Side-chain substitutions in a minibinder against a Rieske domain

The surface covered by this minibinder, on a Rieske domain-containing protein from Pseudomonadota, was made largely of loops. It combined a small hydrophobic patch of valine, proline and leucine with an arginine, several glutamates and a tryptophan on a neighbouring strand. All structures here were modelled, and computation rather than experiment decided whether each change strengthened binding, weakened it or left it alone.

Target sequence: MTDWTRVADEGDVTEGEPFPTEIDGVEIALYRMEGDILAMGDICTHEHVRLSTGWFEDGRIECPLHQSCFEVRTGKCVPGGPAWQDVPVYAVKIKDGEIYVKASS

Starting binder, 69 residues: QLSSNYPPHVARRARKKAERFTRDMLGIGMSFAEARAHAEEQIGRVTDPDFKFFYELLLESVERAERAQ

The two are predicted to dock like this:
């Protein structure tokens, strides 16, 4: 049994560029930050739009609709926008140059 | 073509993101008029040229989607 899903090659995820993907209908975005590859839910908790189409800067992704903001390392909602719920984060591992994500469910 | 200063591959990525966001806005029930107004509002709000370029592409994407319906 494996809970890990291969979602991308390591080189596909570049600094500053959200990489949208999906595991069994769960929308997830990958981020490269300070050498780490991080995985966070891709759906804004304020409105059902993809965060990966927004602005990634300084470890935060800003939703392009109403500027809700989330820290990508933790999924925590940053106060000041209309969202008030955190976004889930997922475990990541890299094996043989490929990125695997463990979706919880 | 709202900005010719961007390399083609950068422009293509930005256009694909704008197309995805257009579908998201329509998918949550925004009308074409509402999606256009949103793009226009953001063009006027943002000062960063990369953000402005994206929202200009977003406006183009919304208009294209409206013509295609």
């Amino acid at each position: 049994m494996t809970d890990w899903t291969r979602v991308a090659d390591e080189g596909d995820v570049t600094e500053g560029e959200p990489f949208p993907t999906e595991i069994d209908g769960v929308e997830i975005a990958l981020y490269r930050m300070e050498g780490d590859i991080l995985a966070m839910g891709d759906i804004c908790t304020h409105e059902h739009v993809r965060l990966s189409t927004g602005w990634f800067e300084d470890g935060r992704i800003e939703c392009p609709l109403h500027q809700s903001c989330f820290e990508v390392r933790t999924g925590k909602c940053v106060p000041g926008g209309p969202a008030w719920q955190d976004v889930p984060v997922y475990a990541v591992k890299i094996k043989d140059g490929e990125i695997y994500v463990k979706a919880s469910s | 073509q709202l900005s010719s200063n961007y390399p083609p591959h950068v422009a293509r990525r930005a256009r694909k993101k704008a197309e995805r966001f257009t579908r998201d806005m329509l998918g949550i029930g925004m009308s074409f008029a509402e999606a256009r107004a949103h793009a226009e509002e953001q063009i006027g709000r943002v000062t960063d040229p990369d953000f402005k370029f994206f929202y200009e592409l977003l406006l183009e994407s919304v208009e294209r989607a409206e013509r295609a319906q």

The binder's first helix laid F21 against target V49, T53, P64 and L65, and paired D24 with target R50. Its second helix touched target P64, L65 and Q67, and its third rested on target W55. Each mutant was made from the best design so far and compared with it.

The first mutant, K17Q in the binder's first helix, decreased predicted affinity and was set aside. The lysine had lain against target T53 and donated a hydrogen bond to the backbone of target G54. Glutamine is shorter and uncharged, but the mutant could not be placed reliably on the target, so its contacts were unknown.

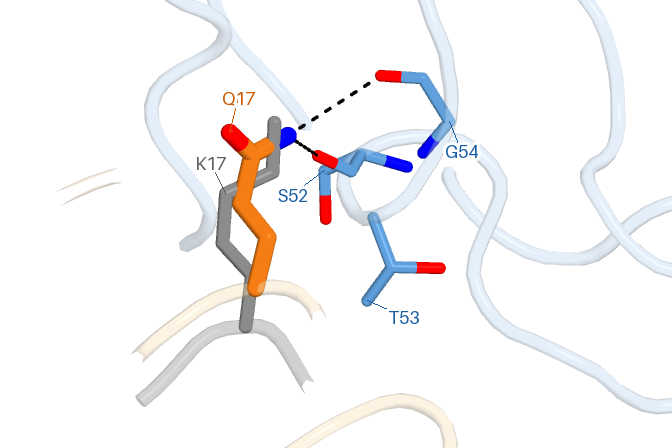
K17Q beside target S52, T53 and G54, with the old side chain in gray, the new one in orange and target residues in blue. Each close-up shows one of several predicted models, with close polar atoms joined by dashes; the text goes by what most predictions agree on, which may be fewer bonds.

F51R, in the third helix, was predicted to be helpful. The phenylalanine had rested on target W55. Arginine kept that contact and added salt bridges to target E57 and E62, although binder M30 lost its packing against target L65. Arginine probably suited this site because it can lie along an aromatic ring while offering a positive charge to nearby acids. This mutant became the best design so far.

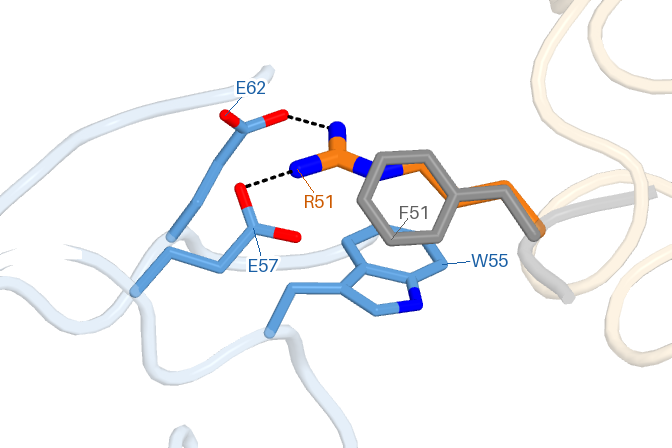
F51R with target W55, E57 and E62.

Combining R20Q and F21W in the first helix decreased predicted affinity sharply. Binder R20 had touched target R50 and T53, despite sharing a charge with the former, and F21 had covered the hydrophobic patch. No dependable model of the new complex emerged. Tryptophan may have been too large for the patch, but the two effects could not be separated, and neither substitution was kept.

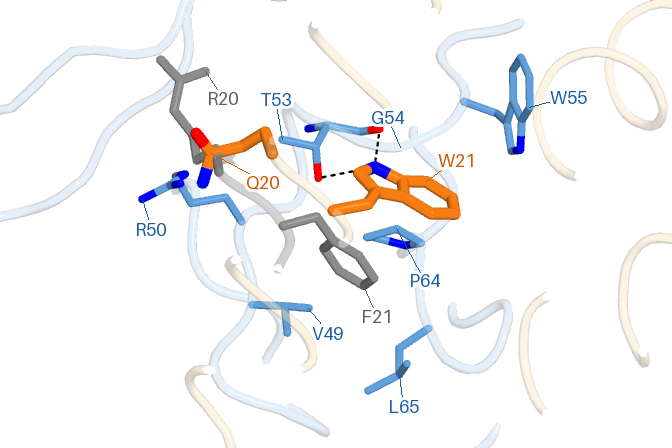
R20Q and F21W with target V49, R50, T53, P64 and L65.

The next mutant paired K17Q with F21Y and was predicted to be very harmful. In the best design so far, binder K17 formed a salt bridge with target E17; glutamine lost it while still touching target T53. Tyrosine preserved the contacts of F21 and added hydrogen bonds to the backbone of target P64 and L65, but binder M25 lost contact with that leucine. The new bonds evidently did not offset the combined costs, which may have included burying a polar hydroxyl. The pair was discarded.

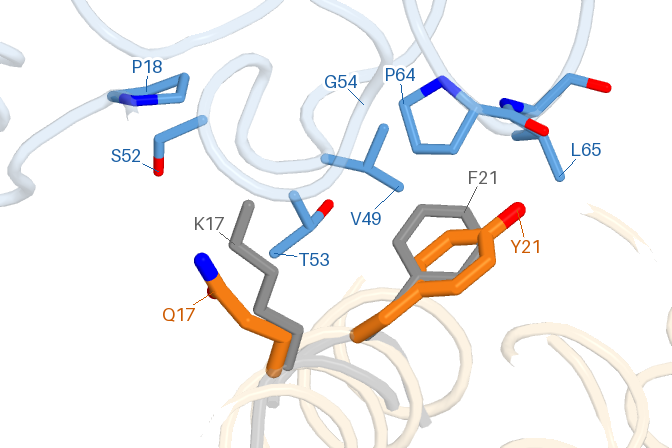
K17Q and F21Y with target P18, V49, T53, P64 and L65.

Predicted affinity also fell steeply with D24W and Q42S, which were dropped. Binder D24 had packed against target V49 and R50, holding the arginine through both a salt bridge and a hydrogen bond to its backbone. Q42, in the second helix, had only grazed target L65 and Q67. The mutant's placement was uncertain. Loss of the aspartate seemed the likelier cause, though it was not tested alone here.

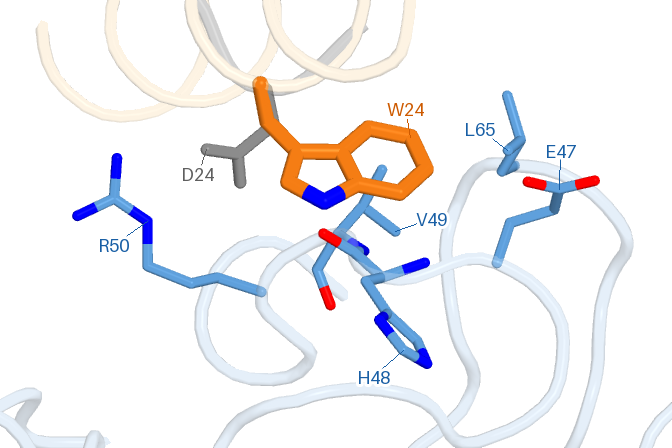
D24W, laid onto the earlier design's pose, with target E47, H48, V49, R50 and L65.

K17G together with D24F was predicted to be strongly harmful and was not retained. These substitutions removed the side chains that formed salt bridges with target E17 and R50, and no trustworthy binding arrangement was found. Glycine also tends to destabilize helices, which may have compounded the loss of the charges.

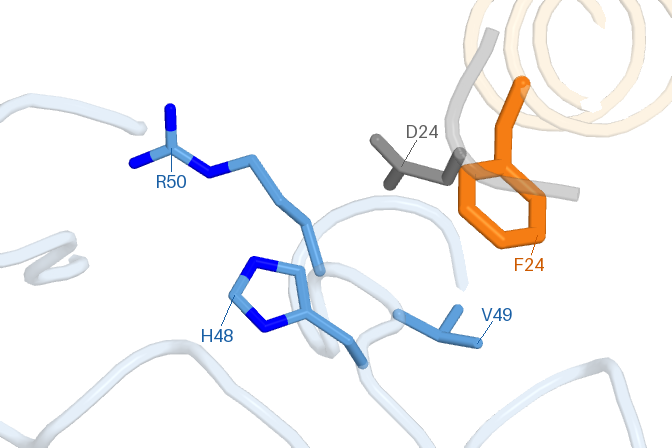
D24F with target H48, V49 and R50.

The more conservative D24E decreased predicted affinity. Glutamate still touched target V49 and R50 and kept the backbone hydrogen bond, but the salt bridge disappeared, as did the packing of binder R20 against target R50. Since the charge was unchanged, the extra methylene group had probably carried the carboxylate out of position. Aspartate stayed.

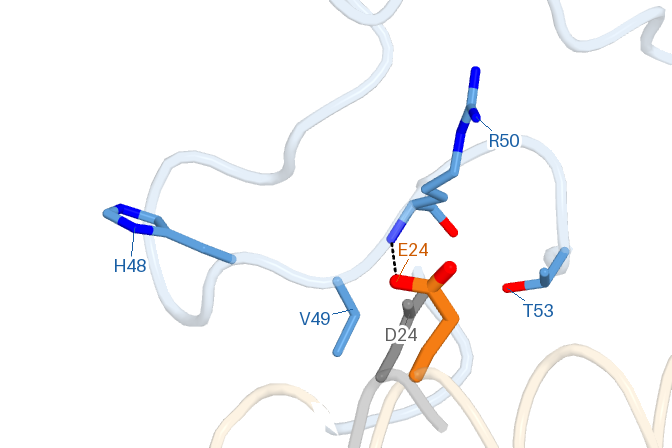
D24E with target H48, V49, R50 and T53.

H38W, in the second helix, was predicted to be harmless but offered no clear gain. Histidine had touched target L65 and formed a hydrogen bond to the backbone of target P64. Tryptophan packed against both without that bond, and binder F54 gained a contact with the proline. Added packing may have balanced the lost polar interaction. The best design so far kept H38.

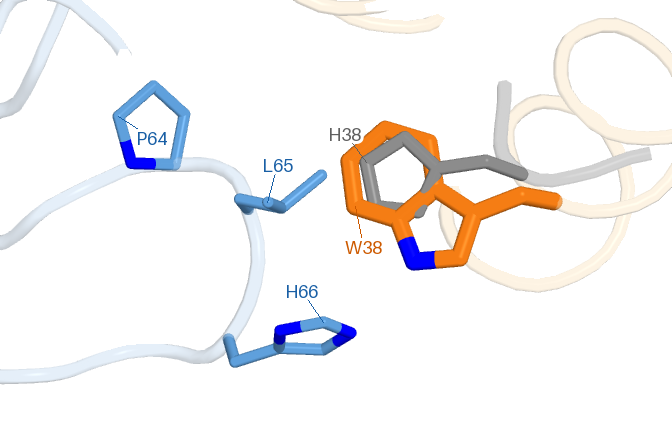
H38W with target P64, L65 and H66.

With K17Y, predicted affinity decreased. Tyrosine maintained the contact with target T53 but exchanged the salt bridge to target E17 for a hydrogen bond to the backbone of target P18. A neutral hydrogen bond appeared to be an inadequate replacement for the charge pair, and the lysine remained.

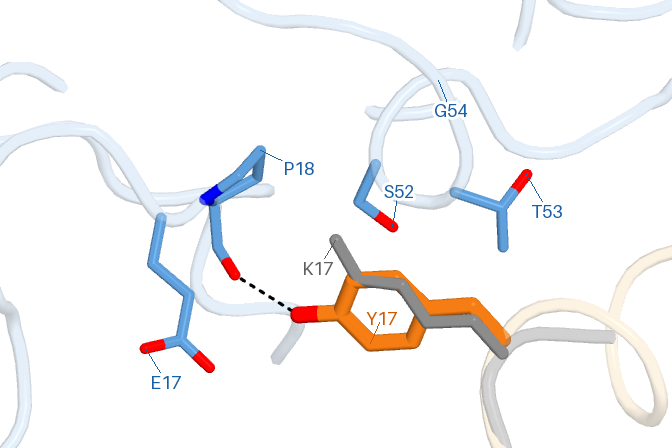
K17Y with target E17, P18, S52, T53 and G54.

One helical turn earlier, R13W was predicted to be harmful and was rejected. The arginine had lain against target E17 and formed a salt bridge with it, whereas tryptophan scarcely reached that residue. This suggested that the target glutamate was best served by positive side chains at both binder positions 13 and 17.

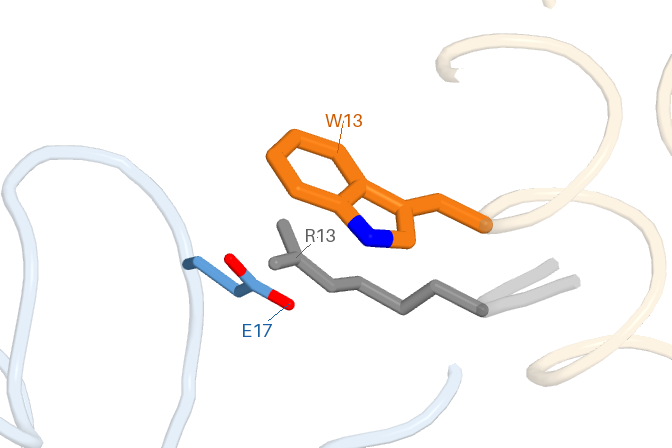
R13W with target E17.

The double substitution R23E and M30F increased predicted affinity. In the first helix, R23 had placed a positive charge near target R50, and glutamate turned that likely repulsion into a salt bridge. In the following loop, M30 had only brushed target L65, while phenylalanine packed against it. Both changes were chemically plausible contributors, so neither could take sole credit. Both were carried forward alongside F51R.

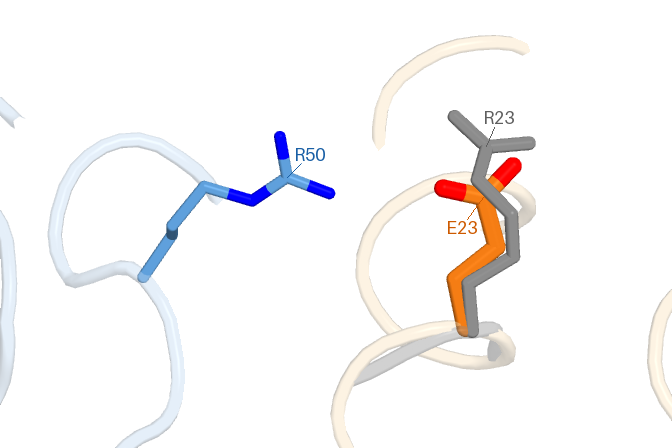
R23E with target R50.

On this new background, K17A was predicted to be harmful. Alanine still touched target T53 but could not form the salt bridge with target E17. As with tyrosine, contact with the threonine seemed insufficient without the positive charge, and K17 was again retained.

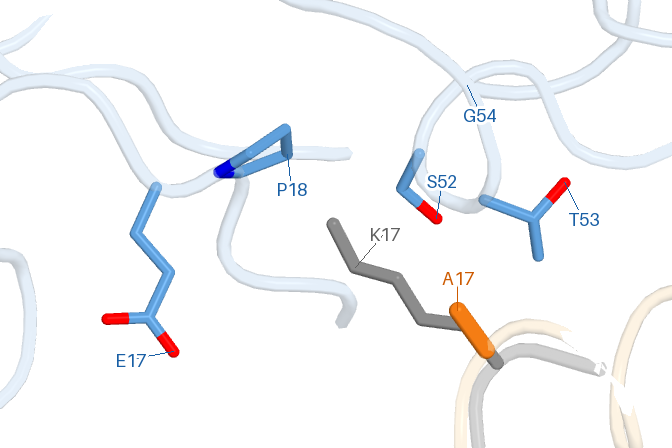
K17A with target E17, P18, S52, T53 and G54.

F21L produced a large increase in predicted affinity. Phenylalanine had contacted target V49, T53, P64 and L65, whereas leucine contacted only V49 and P64, so the contacts alone did not explain the gain. One possibility was that a smaller aliphatic side chain fitted the patch with less strain. That would agree with the poor showing of tryptophan and tyrosine here, although each had come with a second substitution. L21 became part of the best design so far.

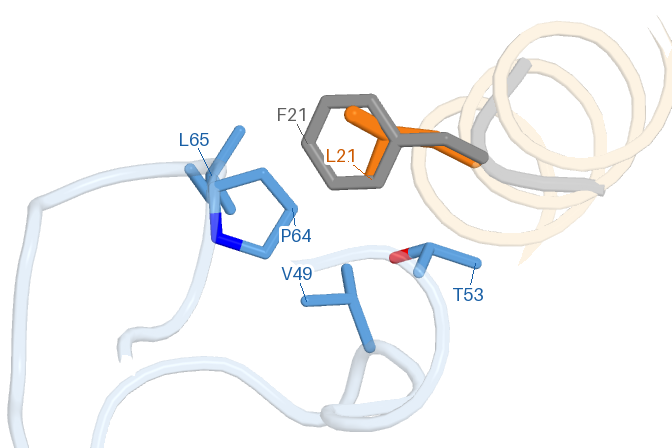
F21L with target V49, T53, P64 and L65.

D24E was then tried in the presence of L21, E23 and F30, and predicted affinity decreased greatly. Glutamate stayed against target V49 and R50 but made neither the salt bridge nor the backbone hydrogen bond of aspartate. Binder E23 also lost its salt bridge to target R50, and binder R20 its packing there. The longer side chain apparently disturbed a whole group of interactions around that arginine, and it was not adopted.

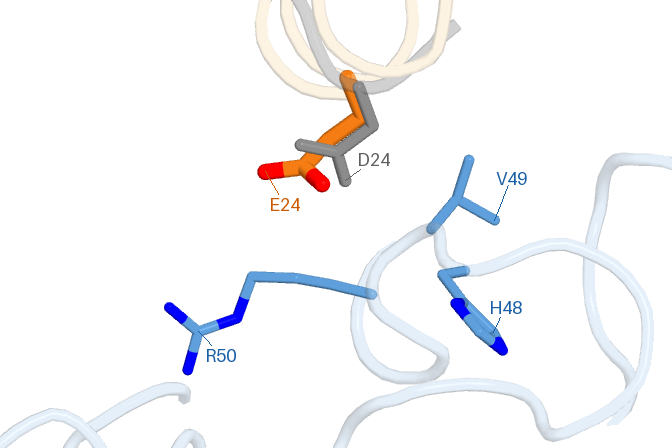
D24E with target H48, V49 and R50.

A mutant carrying K17A and I28Q was predicted to be very harmful and was set aside. Alanine again gave up the salt bridge to target E17. Late in the first helix, I28 had packed against target E47 and H48, and glutamine kept only the histidine contact. The decrease exceeded that for K17A alone, hinting that the hydrophobic isoleucine mattered, although the two mutants had different backgrounds.

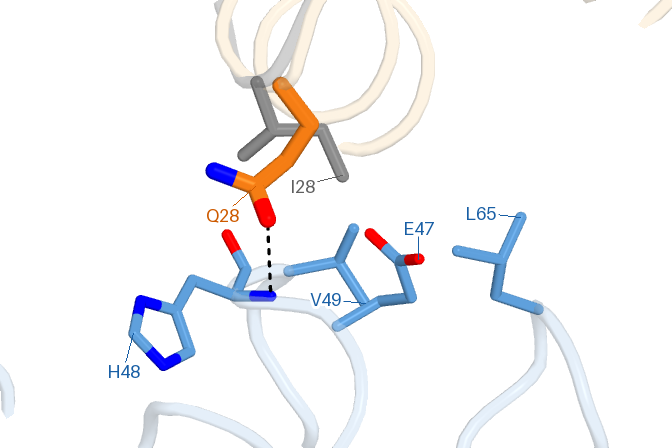
I28Q with target E47, H48, V49 and L65.

Reversing a charge with R51E decreased predicted affinity, so arginine was kept. Glutamate still lay on target W55, but the salt bridges to target E57 and E62 were gone, and its negative charge sat close to E62. Phenylalanine, arginine and glutamate had all touched the tryptophan, which pointed to charge as the source of arginine's advantage.

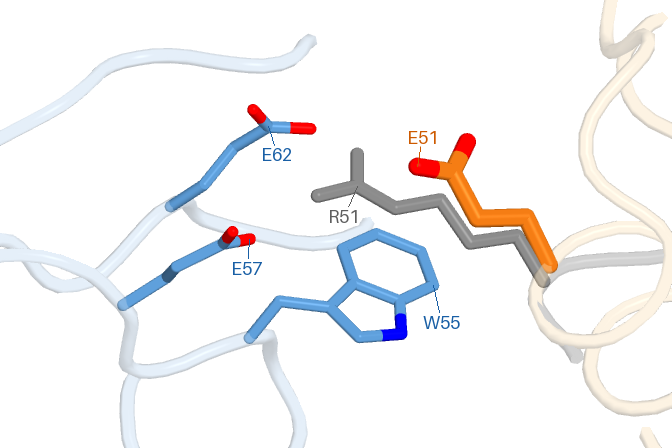
R51E with target W55, E57 and E62.

The best design overall carried F21L, R23E, M30F and F51R. Its predicted affinity was far higher than that of the starting binder, and its interface was modelled with confidence.

Final sequence: QLSSNYPPHVARRARKKAERLTEDMLGIGFSFAEARAHAEEQIGRVTDPDRKFFYELLLESVERAERAQ

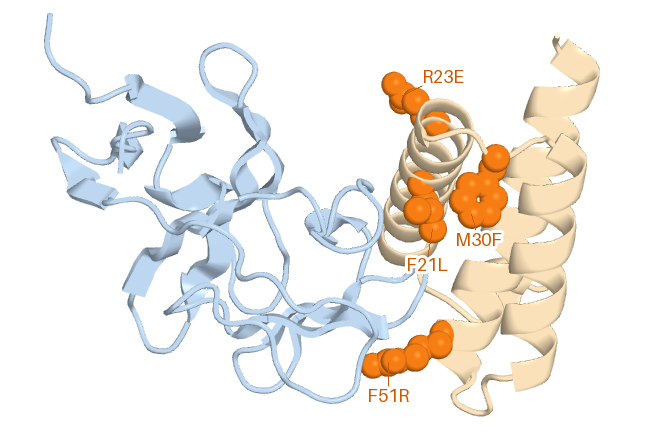
The whole final complex, with the target in pale blue, the binder in pale orange and the side chains that differ from the start as orange spheres.

The predictions favored a binder that combined compact hydrophobic packing with well-placed complementary charges. Leucine at binder position 21 was preferred against target V49 and P64, and aspartate at 24 against target R50. Positive side chains were favored at 13 and 17, facing target E17, and arginine at 51, where it could lie on target W55 and reach E57 and E62. Glutamate at 23, isoleucine at 28 and phenylalanine at 30 were supported only by double substitutions, while position 38 accepted either histidine or tryptophan. The changes to avoid were removing the positive charge at 13, 17 or 51, replacing D24 even with glutamate, and, probably, placing an aromatic ring at 21.